# Editing a nanobody against a HicA family toxin

The target is a bacterial HicA family toxin, the toxic partner in a type II toxin-antitoxin system.

Target sequence: MARLKPLPFREIKRRLELKGFVEASQRGSHVKFIRRSLTSIDTVVVPKKTEVPVGTLRSILSQAHIRPEDWDRLE

The site of interest lies mostly on strands between the target's Val22 and Val45, along with a loop from Ser37 to Ser40 and the helix residue Gln63. It mixes basic side chains (Arg27, Lys32, Arg36) with nonpolar ones (Ala24, Ile34, Ile41, Val45) and polar ones such as Ser25, His30 and Thr43.

The binder is a 117-residue nanobody, whose framework carries the loops CDR1, CDR2 and CDR3.

Starting sequence: EVQLVESGGGLVQPGGSLTLSCAASGFDFSENDLAWYRQAPGKKRELVAYILRSGRPIYMKSVKGRFTISRDNAKNSVYLQMNSLRAEDTAVYYCAAFTFSYFDQYWGQGTLVTVSS

The predicted pose of the binder on its target:
């Protein structure tokens, strides 16, 4: 149930935006999203690919501080 | 190779002002975001201000209206102007750079700011 699947950039962007991230900048094929909280800023870098592999997605969720189960609910 | 060197810390009275500077080298400064963090004794490091590569600043509520972050891409430097300083602003202040590599965050060694009468 909590196993990640490869996703396209557009779906990752959509879910990050639902969690309060905004697209802040891009360098080449990599896009940085940011989310300000009360005492910090979360930053996450997402490759602009048609299929982002599970290993990269796991890193993205770690950077974003999103639990896999919460991520799955954003489908 | 990457270096971030903070300066400008010191002892200042409440209500006073200081300007912190951070000189950067060893990476593409203009393509990356910069930030100031601080850590007071016995507390976790916290964000103070973040500045996008575009120059657009983001401030935490505790410092908004009192602190100003700026960058000078020609000098590879980021600054923190601190006005109306309070005792609770006492901390070691760190310059940080956030690159487009997943896990590359670079930190300076810190500069101490003490706000005391």
């Amino acid at each position: 149930m909590a196993r990640l699947k490869p996703l396209p950039f557009r779906e990752i962007k959509r879910r990050l935006e639902l969690k309060g991230f905004v697209e802040a900048s891009q360098r080449g094929s990599h896009v940085k999203f940011i989310r300000r909280s009360l005492t910090s800023i979360d930053t996450v870098v997402v490759p602009k690919k048609t299929e982002v592999p599970v290993g990269t997605l796991r890193s993205i969720l770690s950077q974003a501080h999103i639990r896999p189960e919460d991520w799955d609910r954003l489908e | 190779e990457v270096q971030l060197v903070e300066s400008g810390g010191g002892l200042v009275q409440p209500g006073g002002s200081l300007t912190l500077s951070c000189a950067a080298s060893g990476f593409d400064f203009s393509e990356n975001d910069l930030a100031w963090y601080r850590q007071a004794p016995g507390k976790k490091r916290e964000l103070v201000a973040y500045i996008l590569r575009s120059g657009r600043p983001i401030y935490m509520k505790s410092v908004k209206g009192r602190f100003t972050i700026s960058r000078d891409n020609a000098k590879n430097s980021v600054y923190l102007q601190m006005n109306s300083l309070r005792a609770e602003d006492t901390a070691v202040y760190y310059c940080a750079a956030f690159t487009f590599s997943y896990f590359d965050q670079y930190w300076g060694q810190g500069t101490l700011v003490t706000v005391s009468s």

Numbering runs sequentially along each chain and follows no antibody scheme. Every structure here is predicted, and every binding outcome is inferred from those predictions rather than measured. Each trial edits the current lead, meaning the best design so far. At first this is the starting design, which cannot be placed on the target with confidence.

## Trial 1: R53Y+Y59K+F98W

In the binder's CDR2, Arg53 becomes tyrosine and Tyr59 becomes lysine, while Phe98 in CDR3 grows to tryptophan. No contacts can be assigned to the old residues. Carrying these edits, the binder is predicted to bind worse than the current lead. Its placement is also uncertain, so contacts cannot explain the drop.

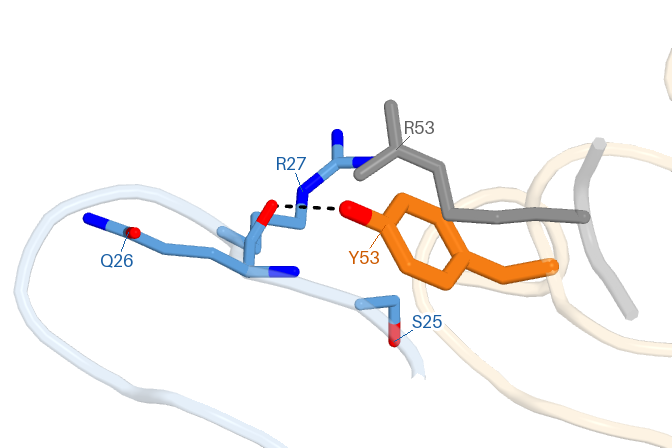
R53Y near the target's Ser25, Gln26 and Arg27, with the old side chain gray, the new one orange and target residues blue. Throughout, dashed lines are the polar contacts of just the one model drawn; the description keeps to bonds found in a majority of the models.

## Trial 2: I58L+F100L

Leucine replaces both Ile58 in CDR2 and Phe100 in CDR3, moving a branch point and removing an aromatic ring. Versus the current lead, this variant is probably the weaker binder, as modelled. Neither design docks convincingly, and the two effects cannot be separated.

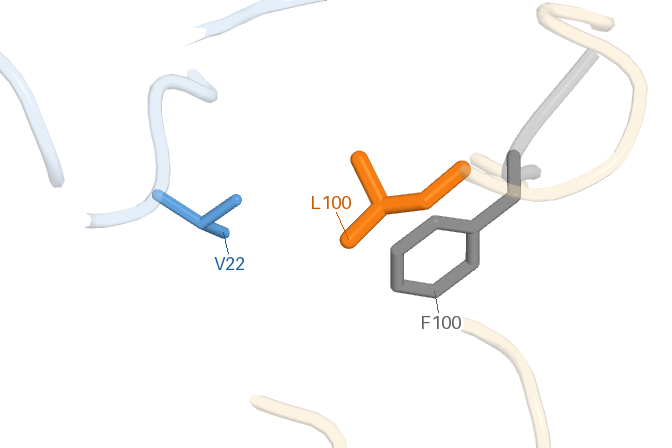
F100L with the target's Val22, the old binder laid onto the new pose.

## Trial 3: L52V+F100H

The binder's Leu52, in CDR2, shortens to valine, and its Phe100 takes the smaller, polar ring of histidine. The variant's predicted affinity seems lower than that of the current lead. No dependable interface emerges to show why.

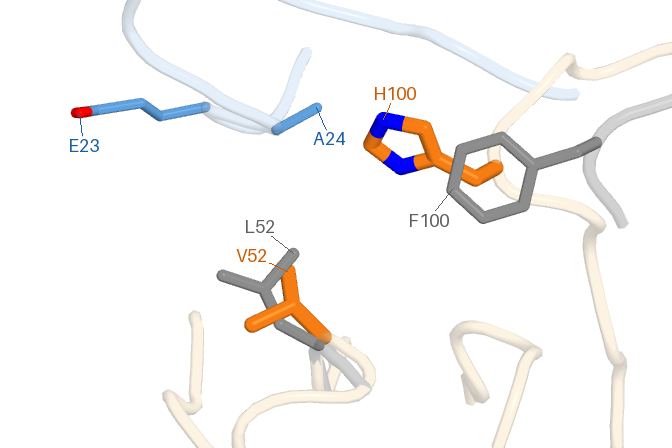
F100H and L52V with the target's Glu23 and Ala24, the old binder laid onto the new pose.

## Trial 4: Y50V+F100Y+Y102N

The binder trades Tyr50 in CDR2 for valine and Tyr102 in CDR3 for asparagine, while its Phe100 gains a hydroxyl. With these edits, it is expected to bind worse than the current lead. Its position on the target stays unresolved.

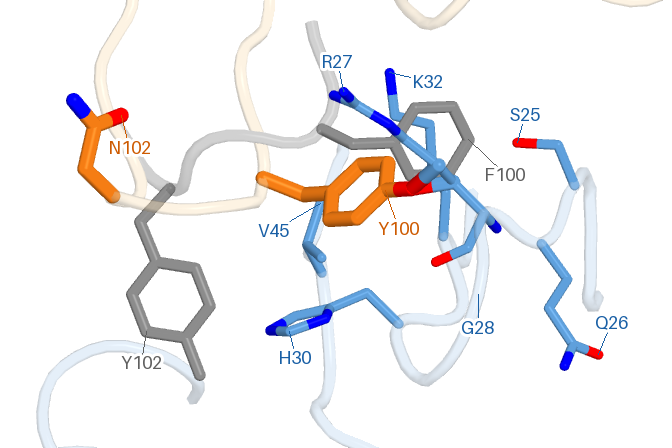
F100Y and Y102N with target residues including Arg27, His30, Lys32 and Val45.

## Trial 5: Y50H+F100M

Histidine replaces the binder's Tyr50, and flexible methionine replaces its Phe100. Against the current lead, the variant is predicted to be the weaker binder. Again there are no trustworthy contacts to interpret.

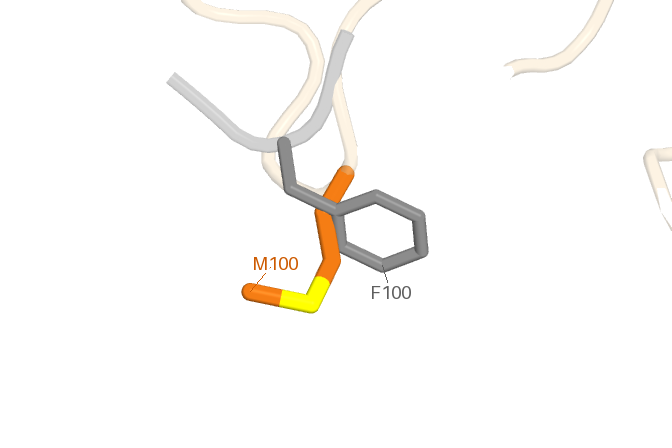
F100M, the old binder laid onto the new pose, with no target residue close enough to draw.

## Trial 6: Y50N+F98N+F100W

The binder's Tyr50 and Phe98 both become small, polar asparagines, and its Phe100 enlarges to tryptophan. Computed affinity appears lower than the current lead's, with no settled binding mode to suggest a cause. The starting design remains the current lead.

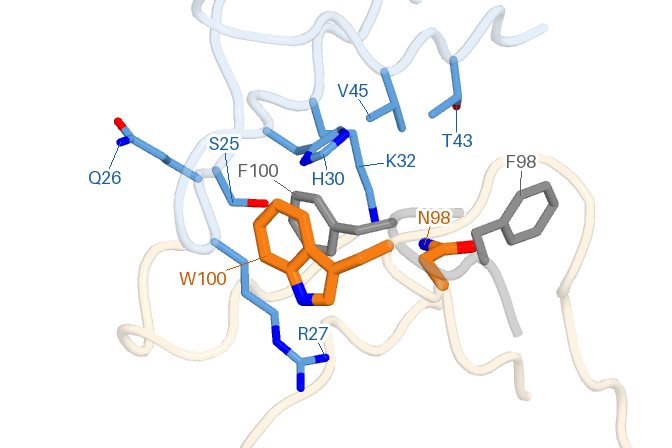
F100W and F98N with target residues including His30, Lys32, Thr43 and Val45.

## Trial 7: S101F

Ser101, a small polar CDR3 residue with no assignable contacts, becomes phenylalanine. Carrying S101F, the binder is predicted to bind better than the current lead.

The complex now has a well-defined arrangement, with the new ring resting against the target's His30 and Val45. Phenylalanine probably covers this ring and nonpolar side chain in a way serine cannot. Because the edit comes alone, the gain belongs to it, and S101F is carried forward.

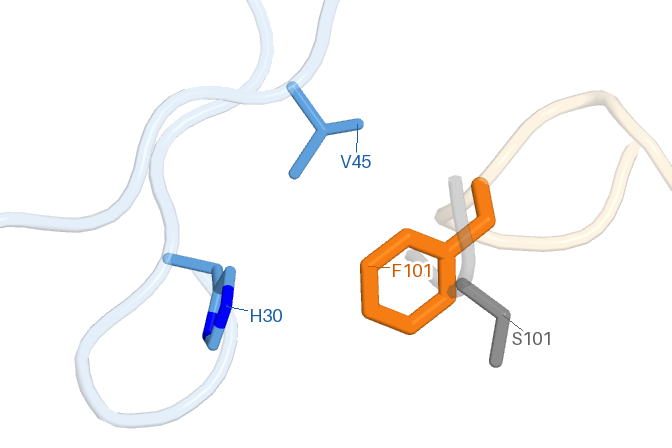
S101F with the target's His30 and Val45.

## Trial 8: I58L+F100Y+Y102R

Before these edits, the binder's Ile58 touches the target's Ile34, and its Tyr102 touches the target's Thr43. The binder's Phe100 nestles among the target's Ser25 to Arg27, His30 to Lys32, and Val45, with a backbone hydrogen bond to Lys32. Versus the current lead, the variant is predicted to be a far weaker binder.

It no longer docks reliably. A hydroxyl may fit poorly in the close surroundings of position 100, or arginine may be repelled by this basic surface, but neither idea is tested alone.

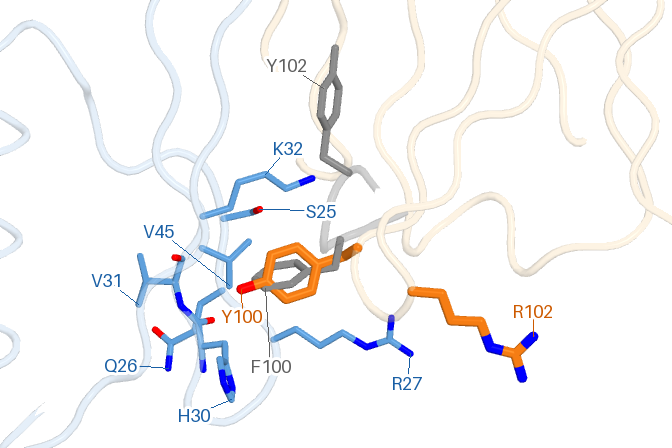
F100Y and Y102R laid onto the earlier design's pose, with target residues including Arg27, His30 and Lys32.

## Trial 9: S54N+T99D

Ser54 in CDR2 has no lasting target contact, and Thr99 in CDR3 only grazes the target's Lys32. With asparagine and aspartate in their respective places, predicted affinity seems higher than that of the current lead.

The binder's Asn54 hydrogen-bonds to the backbone of the target's Ala24, while Asp99 still only grazes the target's Lys32. The binder's Arg53 stops packing against the target's Ser25. The new hydrogen bond may help, as may extra negative charge near a basic site. Both edits are kept.

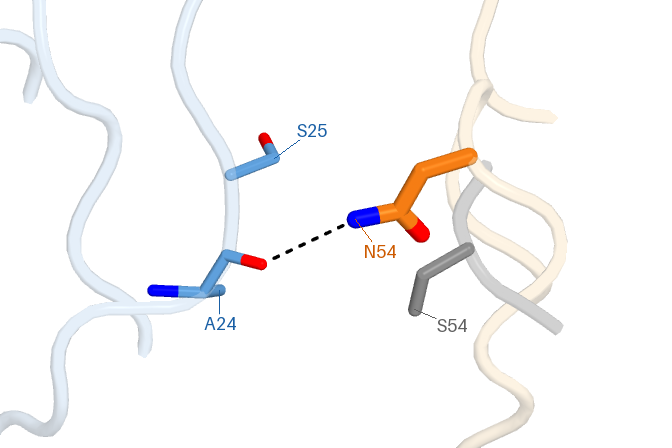
S54N with the target's Ala24 and Ser25.

## Trial 10: D33T

Asp33 in CDR1, which forms a salt bridge with the target's Lys32, becomes threonine. Carrying D33T, the binder is predicted to bind far worse than the current lead.

Its placement becomes uncertain. Threonine can hydrogen-bond but has no charge to pair with lysine, so this lone edit suggests that the salt bridge anchors the interface.

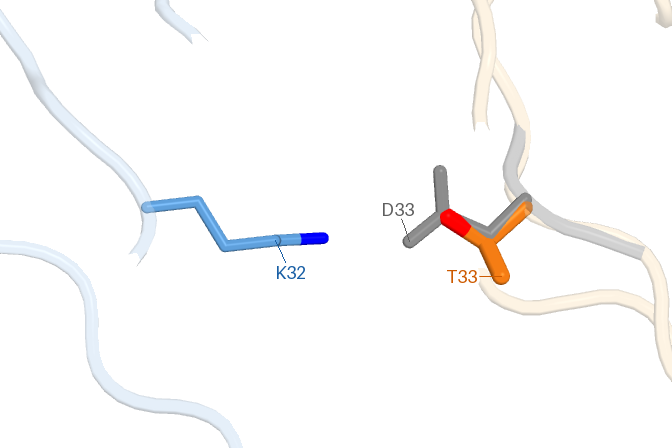
D33T laid onto the earlier design's pose, with the target's Lys32.

## Trial 11: D33Q+F101I

Glutamine replaces the binder's Asp33, the partner of the target's Lys32. Isoleucine replaces the binder's Phe101, which covers the target's His30 and Val45. Next to the current lead, this variant is modelled as much the weaker binder.

No clear interface survives. Glutamine is neutral, so losing the charge pair could be enough, although the missing ring may add to the cost.

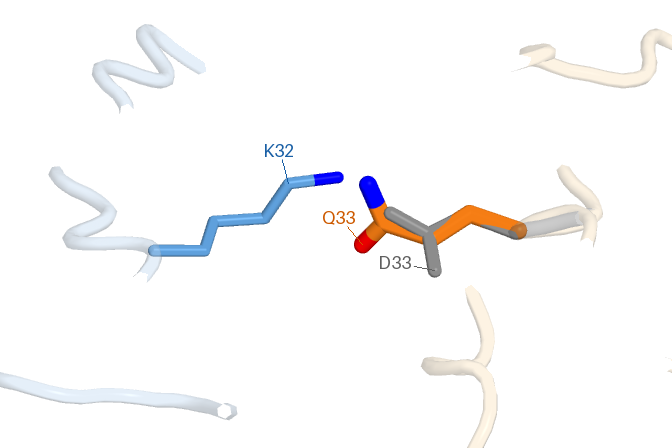
D33Q laid onto the earlier design's pose, with the target's Lys32.

## Trial 12: Y50N

The binder's Tyr50, which lies against the target's Ile41, becomes asparagine. The variant's computed affinity appears far lower than the current lead's.

This edit alone leaves the binder without a dependable position. A tyrosine ring offers isoleucine a broad nonpolar face, which a short, polar amide probably cannot replace.

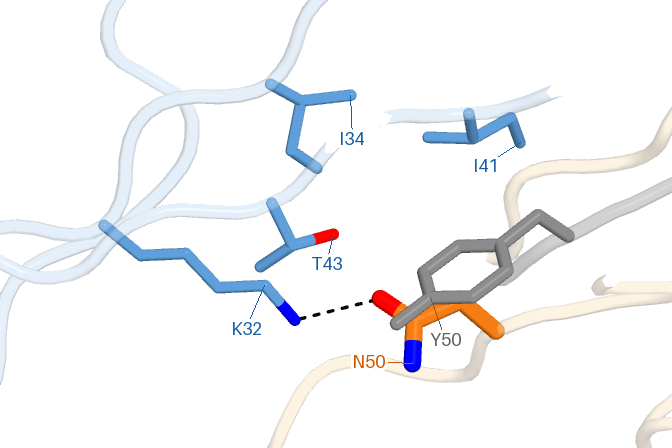
Y50N with the target's Lys32, Ile34, Ile41 and Thr43.

## Trial 13: D33T+F101L

Threonine replaces the binder's Asp33 opposite the target's Lys32, and leucine replaces its Phe101 beside the target's His30 and Val45. With this pair, the binder is expected to bind far worse than the current lead.

The docking is again unresolved. Since D33T causes a large predicted loss by itself, the trial says little about leucine at position 101.

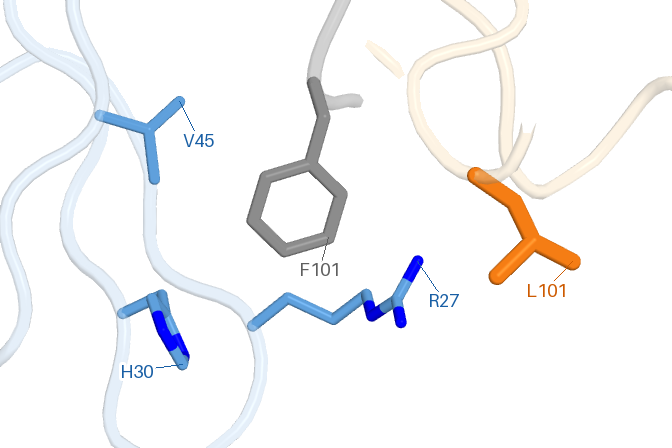
F101L laid onto the earlier design's pose, with the target's Arg27, His30 and Val45.

## Trial 14: L52M+N54L+F100D

The binder's Leu52 packs against the target's Ala24, whose backbone hydrogen-bonds with the binder's Asn54. The binder's Phe100 contacts the target's Gln26, Arg27, His30, Lys32 and Val45. Versus the current lead, the variant with all three replaced is predicted to be far weaker.

Its contacts cannot be read reliably. Leucine's side chain cannot hydrogen-bond, and aspartate lacks a ring's packing surface, so either could contribute. Nearby basic residues evidently do not guarantee a gain from adding an acid.

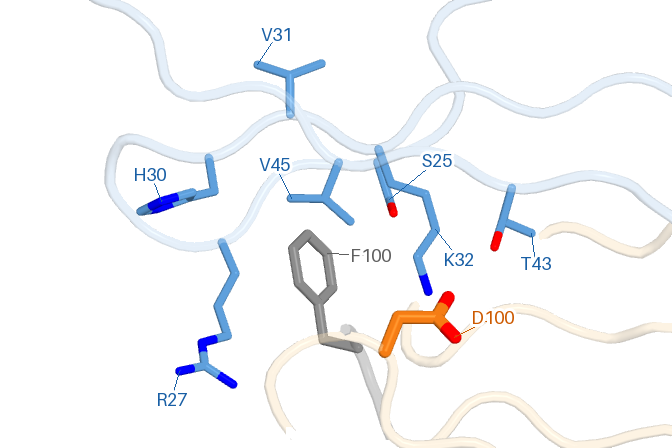
F100D laid onto the earlier design's pose, with target residues including Arg27, His30, Lys32 and Val45.

## Trial 15: Y50N+Y102R

Two binder tyrosines change: Tyr50, against the target's Ile41, and Tyr102, against the target's Thr43. Predicted affinity seems far below that of the current lead.

The variant finds no convincing position. Y50N alone already has such an effect, so arginine's share is unknown.

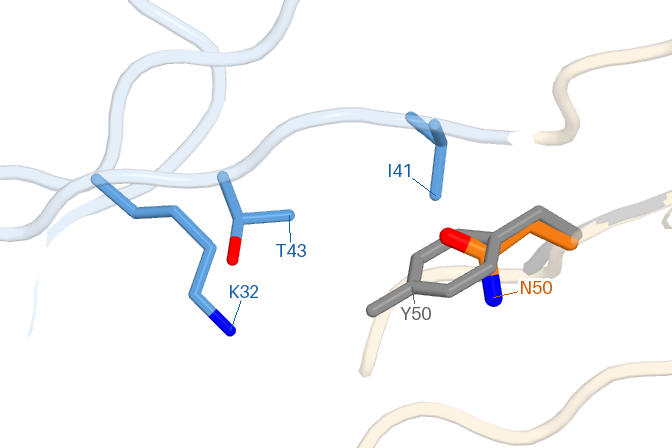
Y50N laid onto the earlier design's pose, with the target's Lys32, Ile41 and Thr43.

## Trial 16: L52K+F100Y

Lysine replaces the binder's Leu52, which touches the target's Ala24. Tyrosine replaces the binder's Phe100, seated among the target's Gln26, Arg27, His30, Lys32 and Val45. Carrying both, the binder is predicted to bind far worse than the current lead.

The defined interface disappears. Positive charge at a nonpolar contact may be costly, as may the extra hydroxyl, but the trial cannot tell them apart.

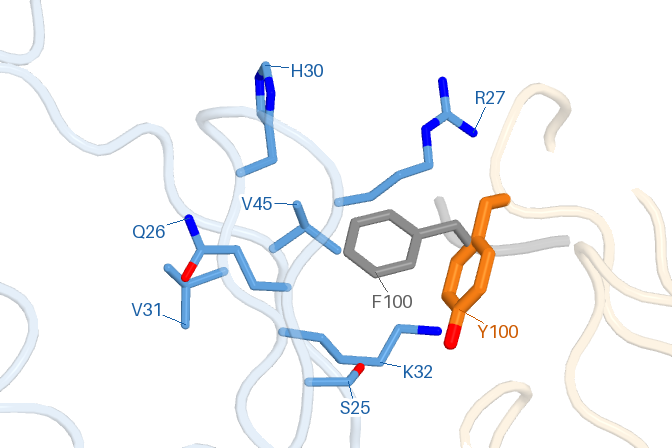
F100Y laid onto the earlier design's pose, with target residues including Gln26, Arg27, His30 and Lys32.

## Trial 17: R53E+I58V

The binder's Arg53, hydrogen-bonded to the backbone of the target's Gln26, reverses charge to glutamate. The binder's Ile58, touching the target's Ile34, Arg36 and Ile41, shortens to valine. Versus the current lead, this variant is probably the stronger binder, as modelled.

Glu53 hydrogen-bonds to the target's Ser25 and forms a salt bridge with its Lys32. Val58 keeps the target's Arg36 and Ile41 but loses Ile34, and the binder's Phe100 loses its backbone hydrogen bond to the target's Lys32. Better charge matching plausibly outweighs these losses, although neither edit is isolated. Both are carried forward.

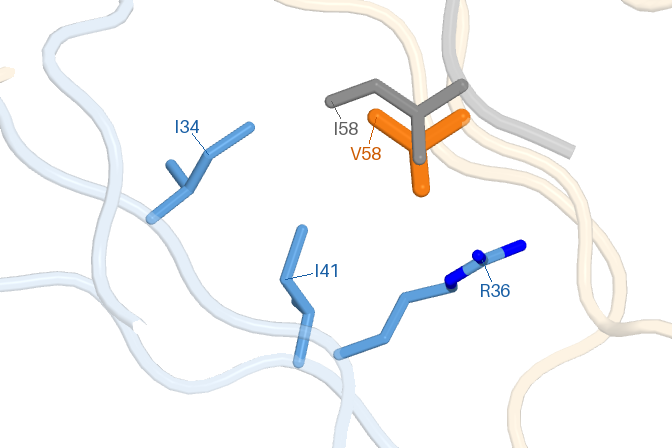
I58V with the target's Ile34, Arg36 and Ile41.

## Trial 18: V58M+F100L

The binder's Val58, against the target's Arg36 and Ile41, lengthens to methionine. Its Phe100, still surrounded by the target's Gln26, Arg27, His30, Lys32 and Val45, becomes leucine. Computed affinity appears far lower than the current lead's.

The binder can no longer be placed with certainty. Leucine may fill the ring's space poorly, or methionine may crowd its neighbours.

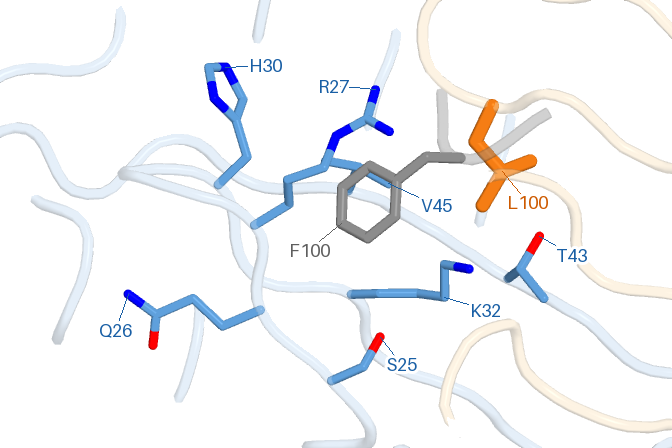
F100L laid onto the earlier design's pose, with target residues including Arg27, His30, Lys32 and Val45.

## Trial 19: P57I+Y102G+F103V

Pro57 in CDR2 becomes isoleucine, while Tyr102 and Phe103 in CDR3 shrink to glycine and valine. Of the old residues, only Tyr102 has a persistent contact, with the target's Thr43. Carrying these edits, the binder is predicted to bind better than the current lead.

None of the new residues touches the target consistently, so their contacts do not explain the gain. The binder's Phe100 does regain its backbone hydrogen bond to the target's Lys32, perhaps because the trimmed loop settles more easily. All three edits are kept.

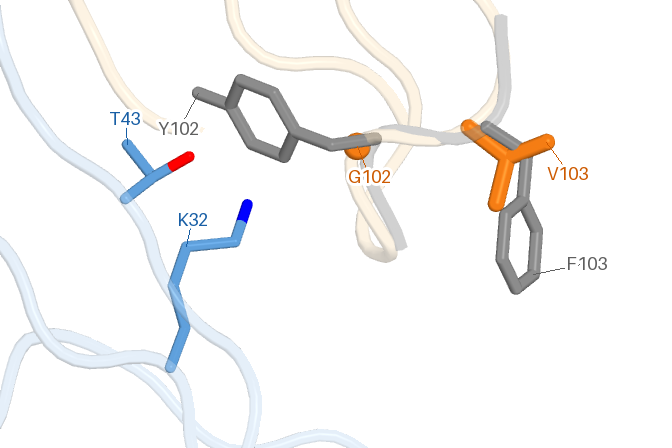
Y102G and F103V with the target's Lys32 and Thr43.

## The final design: R53E+S54N+P57I+I58V+T99D+S101F+Y102G+F103V

The design from trial 19 is the best overall. It is predicted to bind far better than the starting design, through a confidently modelled interface.

Final sequence: EVQLVESGGGLVQPGGSLTLSCAASGFDFSENDLAWYRQAPGKKRELVAYILENGRIVYMKSVKGRFTISRDNAKNSVYLQMNSLRAEDTAVYYCAAFDFFGVDQYWGQGTLVTVSS

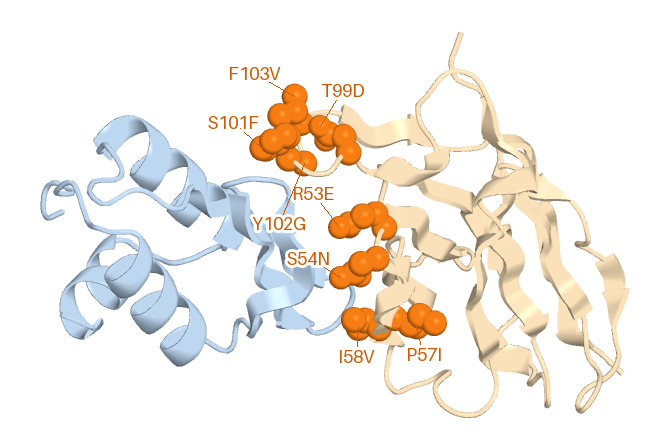
The whole final complex, with the target pale blue, the binder pale orange and side chains that differ from the start as orange spheres.

## What this target wants from a binder

The predictions favor neighbouring phenylalanines in CDR3. Phe101 covers the target's His30 and Val45, and its advantage over serine is shown by a single edit. Phe100 packs among the target's Gln26, Arg27, His30, Lys32 and Val45. Every variant replacing it fares worse, even with another aromatic residue, though each also carries other edits.

They also favor an acid at binder position 33, paired with the target's Lys32, and tyrosine at binder position 50, against the target's Ile41. D33T and Y50N each cause a large predicted loss on their own.

In CDR2, with less certainty, the predictions favor Glu53 and Asn54 for hydrogen bonds to the target's Ser25 and Ala24 backbone, respectively. The Glu53 salt bridge is absent from the final model. Nonpolar side chains complete this region, with the binder's Leu52 against the target's Ala24 and Ile34, and its Val58 against the target's Arg36 and Ile41. Binder positions 102 and 103 do not appear to need rings.

Other modelled contacts go untested, including the salt bridge from the binder's Glu31 to the target's Arg27, and those of framework residues Tyr37, Glu46, Leu47 and Met60 around the target's Thr39 and Ser40.

The predictions argue against neutralizing the binder's Asp33 or giving up its Tyr50, Phe100 or Phe101. Added lysine or arginine also appears only in weaker variants, always alongside other edits, which tentatively suggests avoiding more positive charge against this basic site.